# Mutating a nanobody against an MmcQ-like protein

The starting design is a nanobody that sits on a mostly helical face of the MmcQ-like protein from Jiulongibacter sediminis.

Target: MMTFDEIRTFCLSLENVIEKPHFDRTAFRSKRIFLTHIPETYHINVKLTPKDQDLFSLPNKSVIYPVTNKWGLQGWTTIEFNQLDDETLIQIIETAYQIAST

Starting design: QVQLQESGGGLVQAGGSLRLSCAASGRTADISAMAWFRQTPGKEREFVAAITWRNGEPLYADSVKGRLTISRGNAKNTVSLQMNVLKPDDTAVYYCAAIARVRGRYHRYWGQGTQVTVSS

Numbering is sequential along each chain, not by an antibody scheme. CDR1 and CDR2 cover the target from Thr9 to Glu15, while framework Phe37 and Phe47 rest against target Glu6 and Asp5. CDR3 meets target Met2, Phe10 and Leu14 and the acidic residues around them.

All structures and outcomes here are predicted by a model rather than measured. Each design is compared with the parent sequence, meaning the best so far, and every mutation is in the nanobody.

## Isoleucine in place of Thr52

Thr52 in CDR2 lies against target Leu12 and Ser13. With isoleucine, computed binding goes up, and the mutation is kept.

Ile52 touches the same residues, and framework Arg45 gains a hydrogen bond to the backbone of target Met1. A fully nonpolar side chain probably suits the neighbouring leucine better.

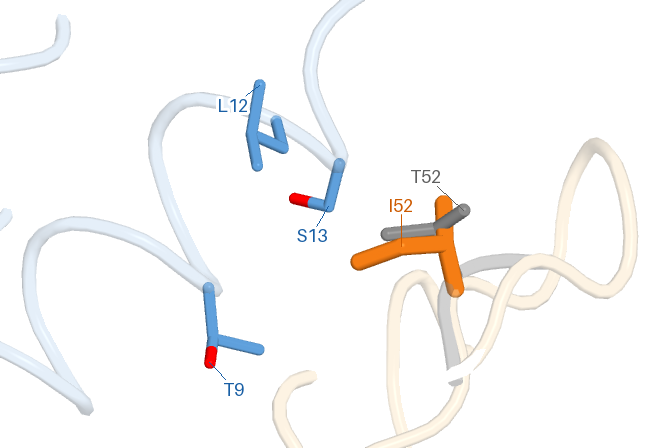
Isoleucine (orange) in place of Thr52 (gray), with target Thr9, Leu12 and Ser13 in blue. In every panel, a dashed line is a polar contact in that particular model; the discussion ignores those that don't recur across predictions.

## Aspartate in place of Gly56

Gly56 in CDR2 has no lasting contact with the target. Aspartate is predicted to be harmless, but is not carried forward.

Asp56 finds no partner either. The nanobody's new Arg45 hydrogen bond disappears, suggesting that it matters little.

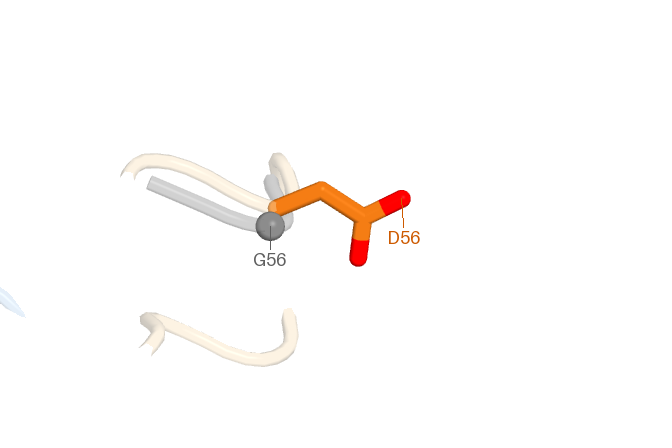
Aspartate in place of Gly56, with no target residue near enough to show.

## Phenylalanine in place of Ile99

In the parent sequence, CDR3's Ile99 leans on target Phe10. Phenylalanine is predicted to strengthen binding and is retained.

The ring keeps that contact and also reaches target Met2 and Thr9, probably burying more of this largely nonpolar patch.

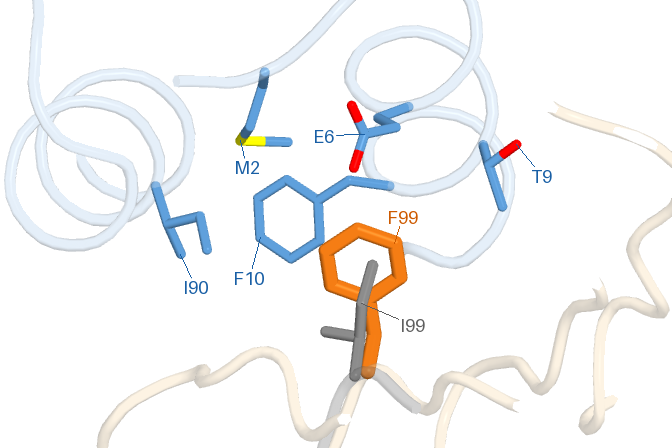
Phenylalanine in place of Ile99, among target Met2, Glu6, Thr9, Phe10 and Ile90.

## Alanine in place of Leu59

Leu59 in CDR2 touches target Leu12. The alanine design is expected to be a weaker binder, so leucine stays.

Ala59 no longer reaches the target reliably, and the lost hydrophobic contact is the likely cost.

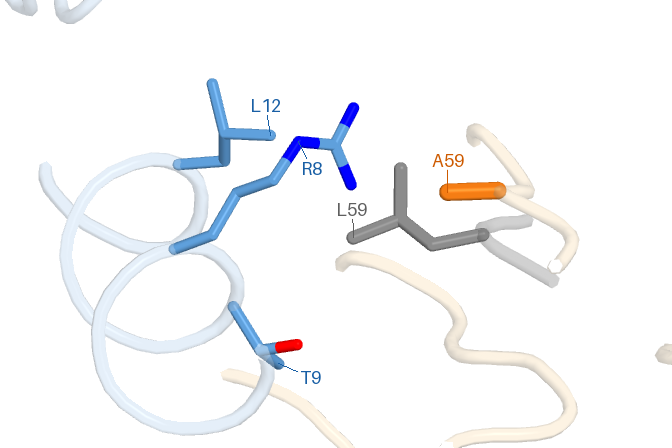
Alanine in place of Leu59, near target Arg8, Thr9 and Leu12.

## Leucine in place of Arg101

Arg101 in CDR3 only grazes target Glu94. With leucine, computed binding goes down sharply.

Leu101 meets target Phe10, but the nanobody's Phe99 loses target Met2 and Phe10, and its Ser32 loses a hydrogen bond. Leucine may displace the ring, and new contacts from CDR3's Tyr106 and Arg108 apparently cannot compensate.

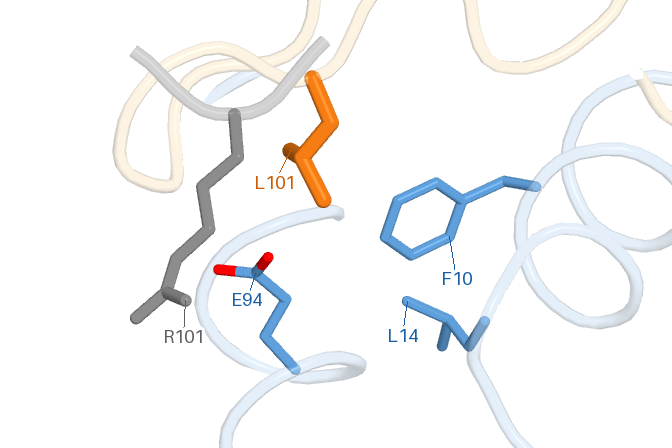
Leucine in place of Arg101, with target Phe10, Leu14 and Glu94.

## Valine in place of Ala50

Ala50 in CDR2 lightly touches target Thr9. Valine is predicted to be harmful.

Val50 makes fuller contact with that threonine, so more contact need not help. There may be little room for anything beyond a methyl group.

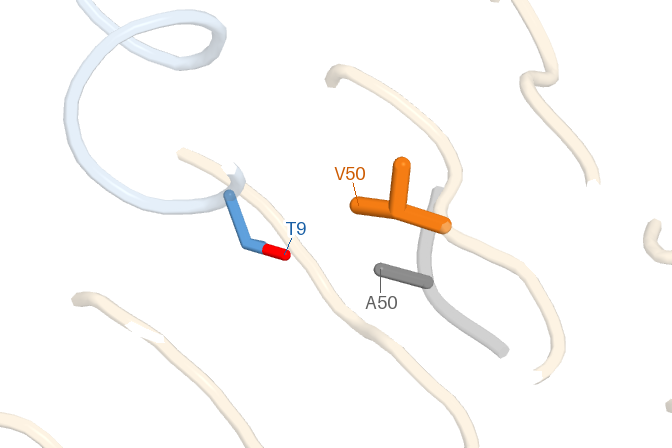
Valine in place of Ala50, beside target Thr9.

## Arginine in place of Ser32

Ser32 in CDR1 sits against target Ser13 and hydrogen-bonds to it. Arginine is predicted to weaken binding greatly.

Arg32 merely brushes that serine. The hydrogen bond is gone, though accommodating a long, charged side chain may be the larger problem.

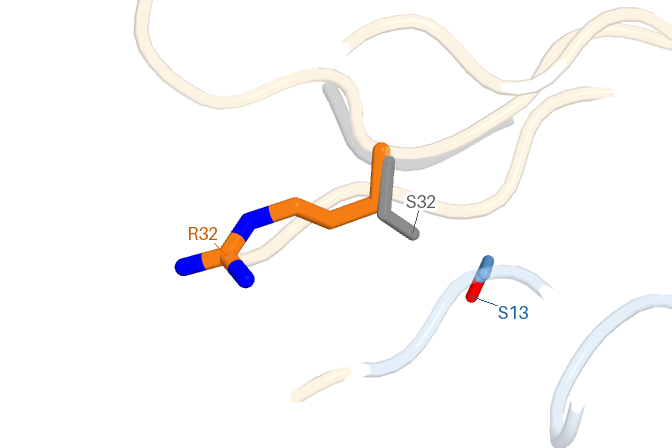
Arginine in place of Ser32, beside target Ser13.

## Histidine in place of Arg108

Arg108 in CDR3 forms salt bridges with target Glu6 and Asp86. Histidine leaves computed binding about level, and the parent sequence stands.

His108 rests on target Glu6 and hydrogen-bonds to Asp86, while nanobody Phe99 and Trp110 also reach that glutamate. These contacts may offset the lost salt bridges.

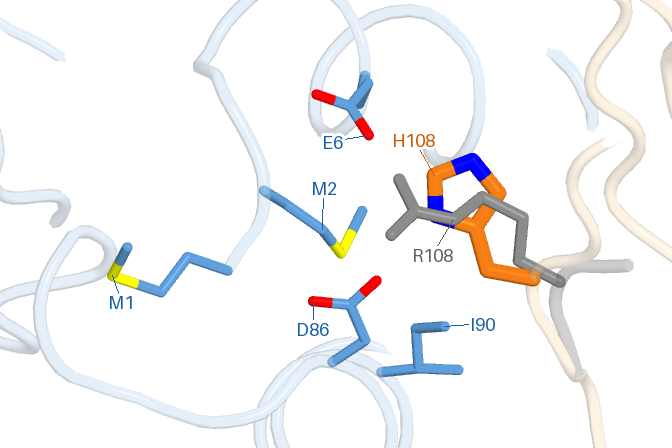
Histidine in place of Arg108, with target Met2, Glu6 and Asp86.

## Alanine, lysine and glutamine in place of Ser32, Arg54 and Glu57

Ser32 hydrogen-bonds to target Ser13. In CDR2, Arg54 bonds to that residue's backbone and lies along target Glu15, while Glu57 has no regular partner. Together the mutations are predicted to weaken binding.

Ala32 loses its hydrogen bond, Lys54 bonds to the target backbone from Leu12 to Leu14, and Gln57 stays unengaged. No single mutation can be blamed.

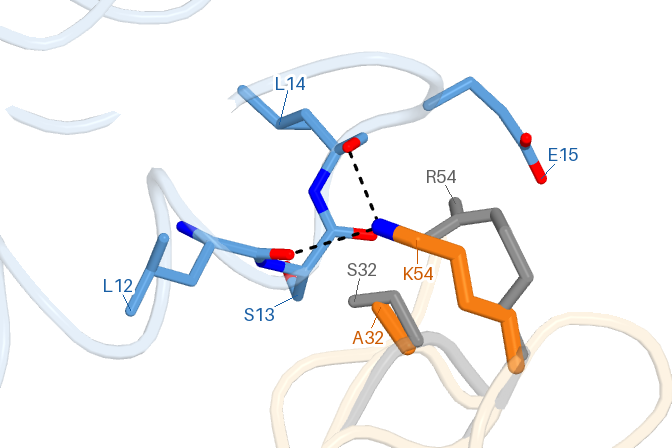
Lysine in place of Arg54 and alanine in place of Ser32, along target Leu12 to Glu15.

## Alanine, arginine and lysine in place of Ser32, Pro58 and Arg108

Ser32 bonds to target Ser13, CDR2's Pro58 makes no lasting contact, and Arg108 pairs with target Glu6 and Asp86. This combination is predicted to be helpful and becomes the parent sequence.

Lys108 keeps the salt bridges, Arg58 has no steady partner, and nanobody Phe99 gains target Glu6. Ala32 only skims target Ser13, so that hydrogen bond appears dispensable. The contacts do not reveal which mutation helps.

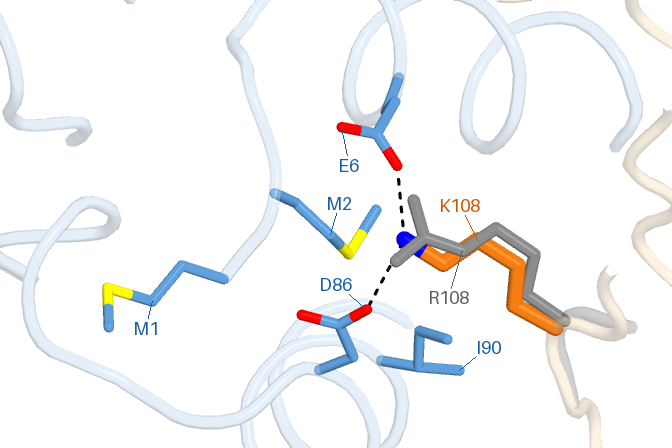
Lysine in place of Arg108, with target Met2, Glu6 and Asp86.

## Lysine in place of Tyr106

Tyr106 in CDR3 covers target Phe10, Leu14 and Glu94. The lysine design is expected to be a much weaker binder.

Lys106 touches the same residues and even adds a salt bridge to the glutamate. A flexible, charged chain is probably a poor substitute for a broad ring over nonpolar surface.

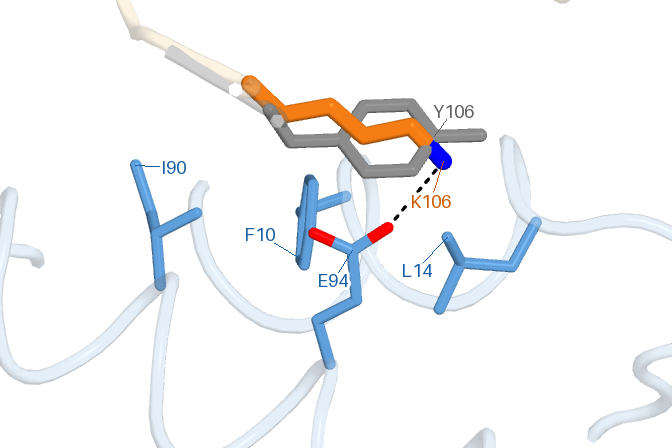
Lysine in place of Tyr106, with target Phe10, Leu14, Ile90 and Glu94.

## Valine in place of Arg54

Arg54 now bonds to the backbone of target Leu12 and Leu14 and touches Glu15. Computed binding hardly moves with valine, and arginine remains.

Val54 only grazes target Ser13 and Glu15. The lost hydrogen bonds may be worth little because water can replace them.

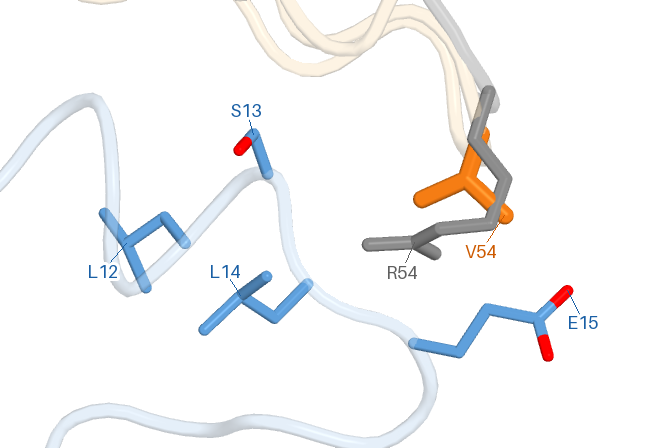
Valine in place of Arg54, along target Leu12 to Glu15.

## Threonine, arginine and arginine in place of Arg58, His107 and Lys108

Arg58 has no steady partner, CDR3's His107 brushes target Ile90, and Lys108 pairs with target Glu6 and Asp86. Computed binding goes down for this design.

Thr58 remains unengaged, Arg108 keeps the salt bridges, and Arg107 adds one to target Glu87. These contacts leave the decline unexplained.

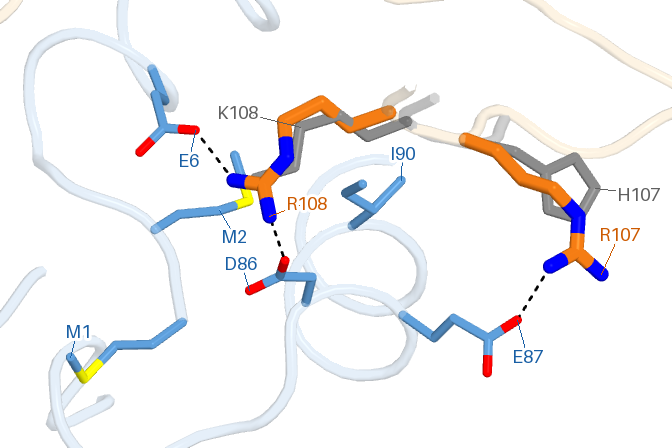
Arginines in place of Lys108 and His107, near target Glu6, Asp86, Glu87 and Ile90.

## Lysine, lysine and isoleucine in place of Ala32, Arg54 and Phe99

Ala32 skims target Ser13, Arg54 holds the target backbone and Glu15, and Phe99 spans target Met2, Glu6, Thr9, Phe10 and Ile90. The set is predicted to be very harmful.

Ile99 retains only target Thr9 and Phe10, Lys54 keeps the backbone bonds but loses the glutamate, and Lys32 adds nothing. Contacts also shift at nanobody Ile52 and Leu59. The missing ring and a long side chain at position 32 are both plausible causes.

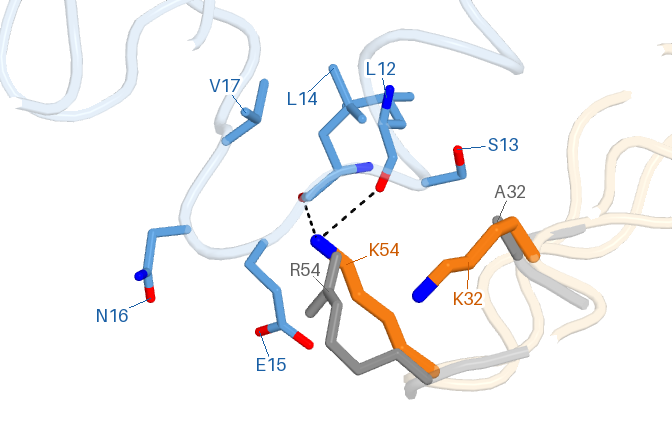
Lysines in place of Arg54 and Ala32, along target Leu12 to Val17.

## Isoleucine, threonine and lysine in place of Phe99, Arg105 and Tyr106

Phe99 and Tyr106 cover the patch around target Phe10, while Arg105 lightly touches target Gln91 and Glu94. Computed binding goes down steeply.

Ile99 reaches just target Thr9 and Phe10, Lys106 just the latter, and Thr105 loses touch. Removing both rings probably uncovers much of the patch, though the effects are not separated here.

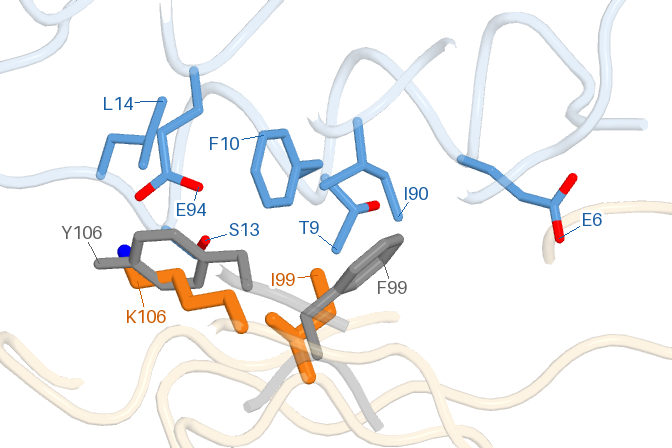
Isoleucine in place of Phe99 and lysine in place of Tyr106, with target Thr9, Phe10, Leu14 and Glu94.

## Threonine, isoleucine and arginine in place of Ile52, Phe99 and His107

Ile52 rests on target Leu12 and Ser13, Phe99 covers the target's Phe10 patch, and His107 brushes target Ile90. A far weaker binder is expected.

Thr52 keeps its neighbours, Ile99 touches only target Phe10, Arg107 pairs with target Glu87, and nanobody Leu59 gains target Arg8. Undoing two mutations already predicted to help likely outweighs these additions.

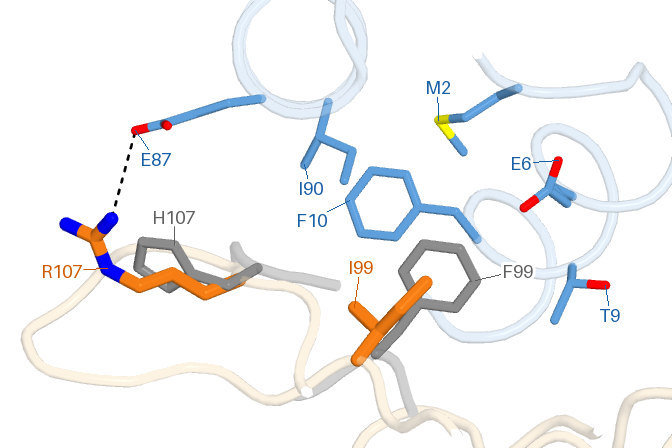
Isoleucine in place of Phe99 and arginine in place of His107, with target Phe10, Glu87 and Ile90.

## Threonine in place of Ala33

Ala33 in CDR1 makes glancing contact with target Thr9 and Ser13. Threonine is predicted to weaken binding.

Thr33 touches them just as lightly, so the contacts offer no explanation. Its branched side chain might disturb the loop.

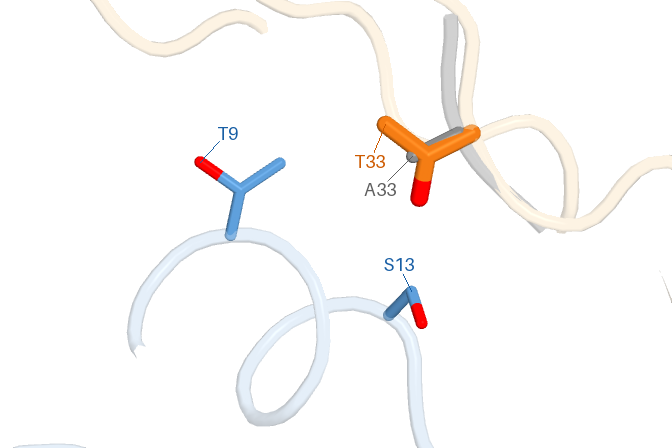
Threonine in place of Ala33, near target Thr9 and Ser13.

## Serine, phenylalanine and glutamine in place of Ala50, Tyr106 and Lys108

Ala50 grazes target Thr9, Tyr106 covers target Phe10, Leu14 and Glu94, and Lys108 bridges target Glu6 and Asp86. These mutations are predicted to be harmful together.

Ser50 hydrogen-bonds to target Thr9, Phe106 preserves the ring's contacts, and Gln108 holds only a hydrogen bond to target Glu6. Lost contact with target Asp86 or a buried serine hydroxyl could contribute, but neither is isolated.

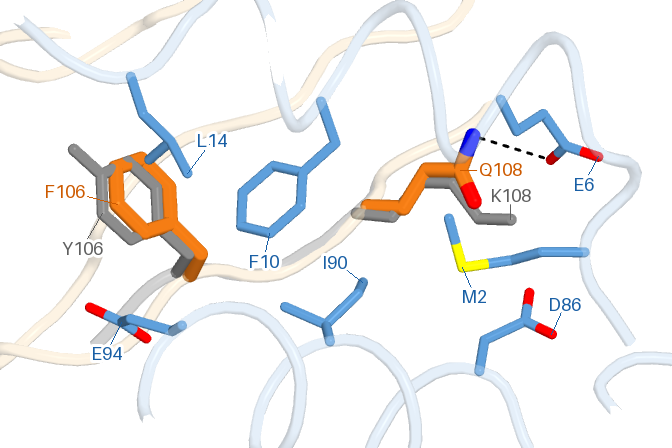
Phenylalanine in place of Tyr106 and glutamine in place of Lys108, with target Glu6, Phe10, Leu14, Asp86 and Glu94.

## The final design and what this target wants

The best design carries Ala32, Ile52, Arg58, Phe99 and Lys108. It is expected to be a much stronger binder than the start, and its interface is predicted with confidence.

Final design: QVQLQESGGGLVQAGGSLRLSCAASGRTADIAAMAWFRQTPGKEREFVAAIIWRNGERLYADSVKGRLTISRGNAKNTVSLQMNVLKPDDTAVYYCAAFARVRGRYHKYWGQGTQVTVSS

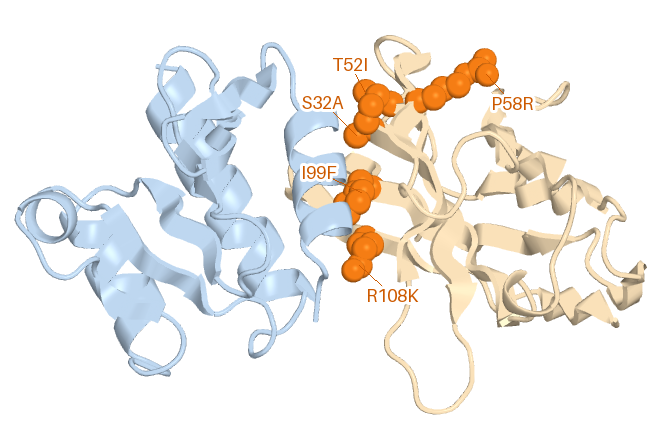
The final complex, with the target pale blue, the nanobody pale orange and the mutated side chains as orange spheres.

The predictions favor aromatic rings at nanobody positions 99 and 106 around target Phe10, and sizeable aliphatic side chains at 52 and 59 against target Leu12. Position 108 appears best served by a residue that engages both target Glu6 and Asp86, as lysine does. Framework Phe37, Arg45 and Phe47 complete the interface at target Asp5 and Glu6, while nanobody positions 54 and 56 show some tolerance for change.

They also favor keeping nanobody positions 32, 33 and 50 small and retaining Arg101, where leucine seems to unsettle Phe99. Above all, they argue against giving up an aromatic ring for a salt bridge, even on this acidic face.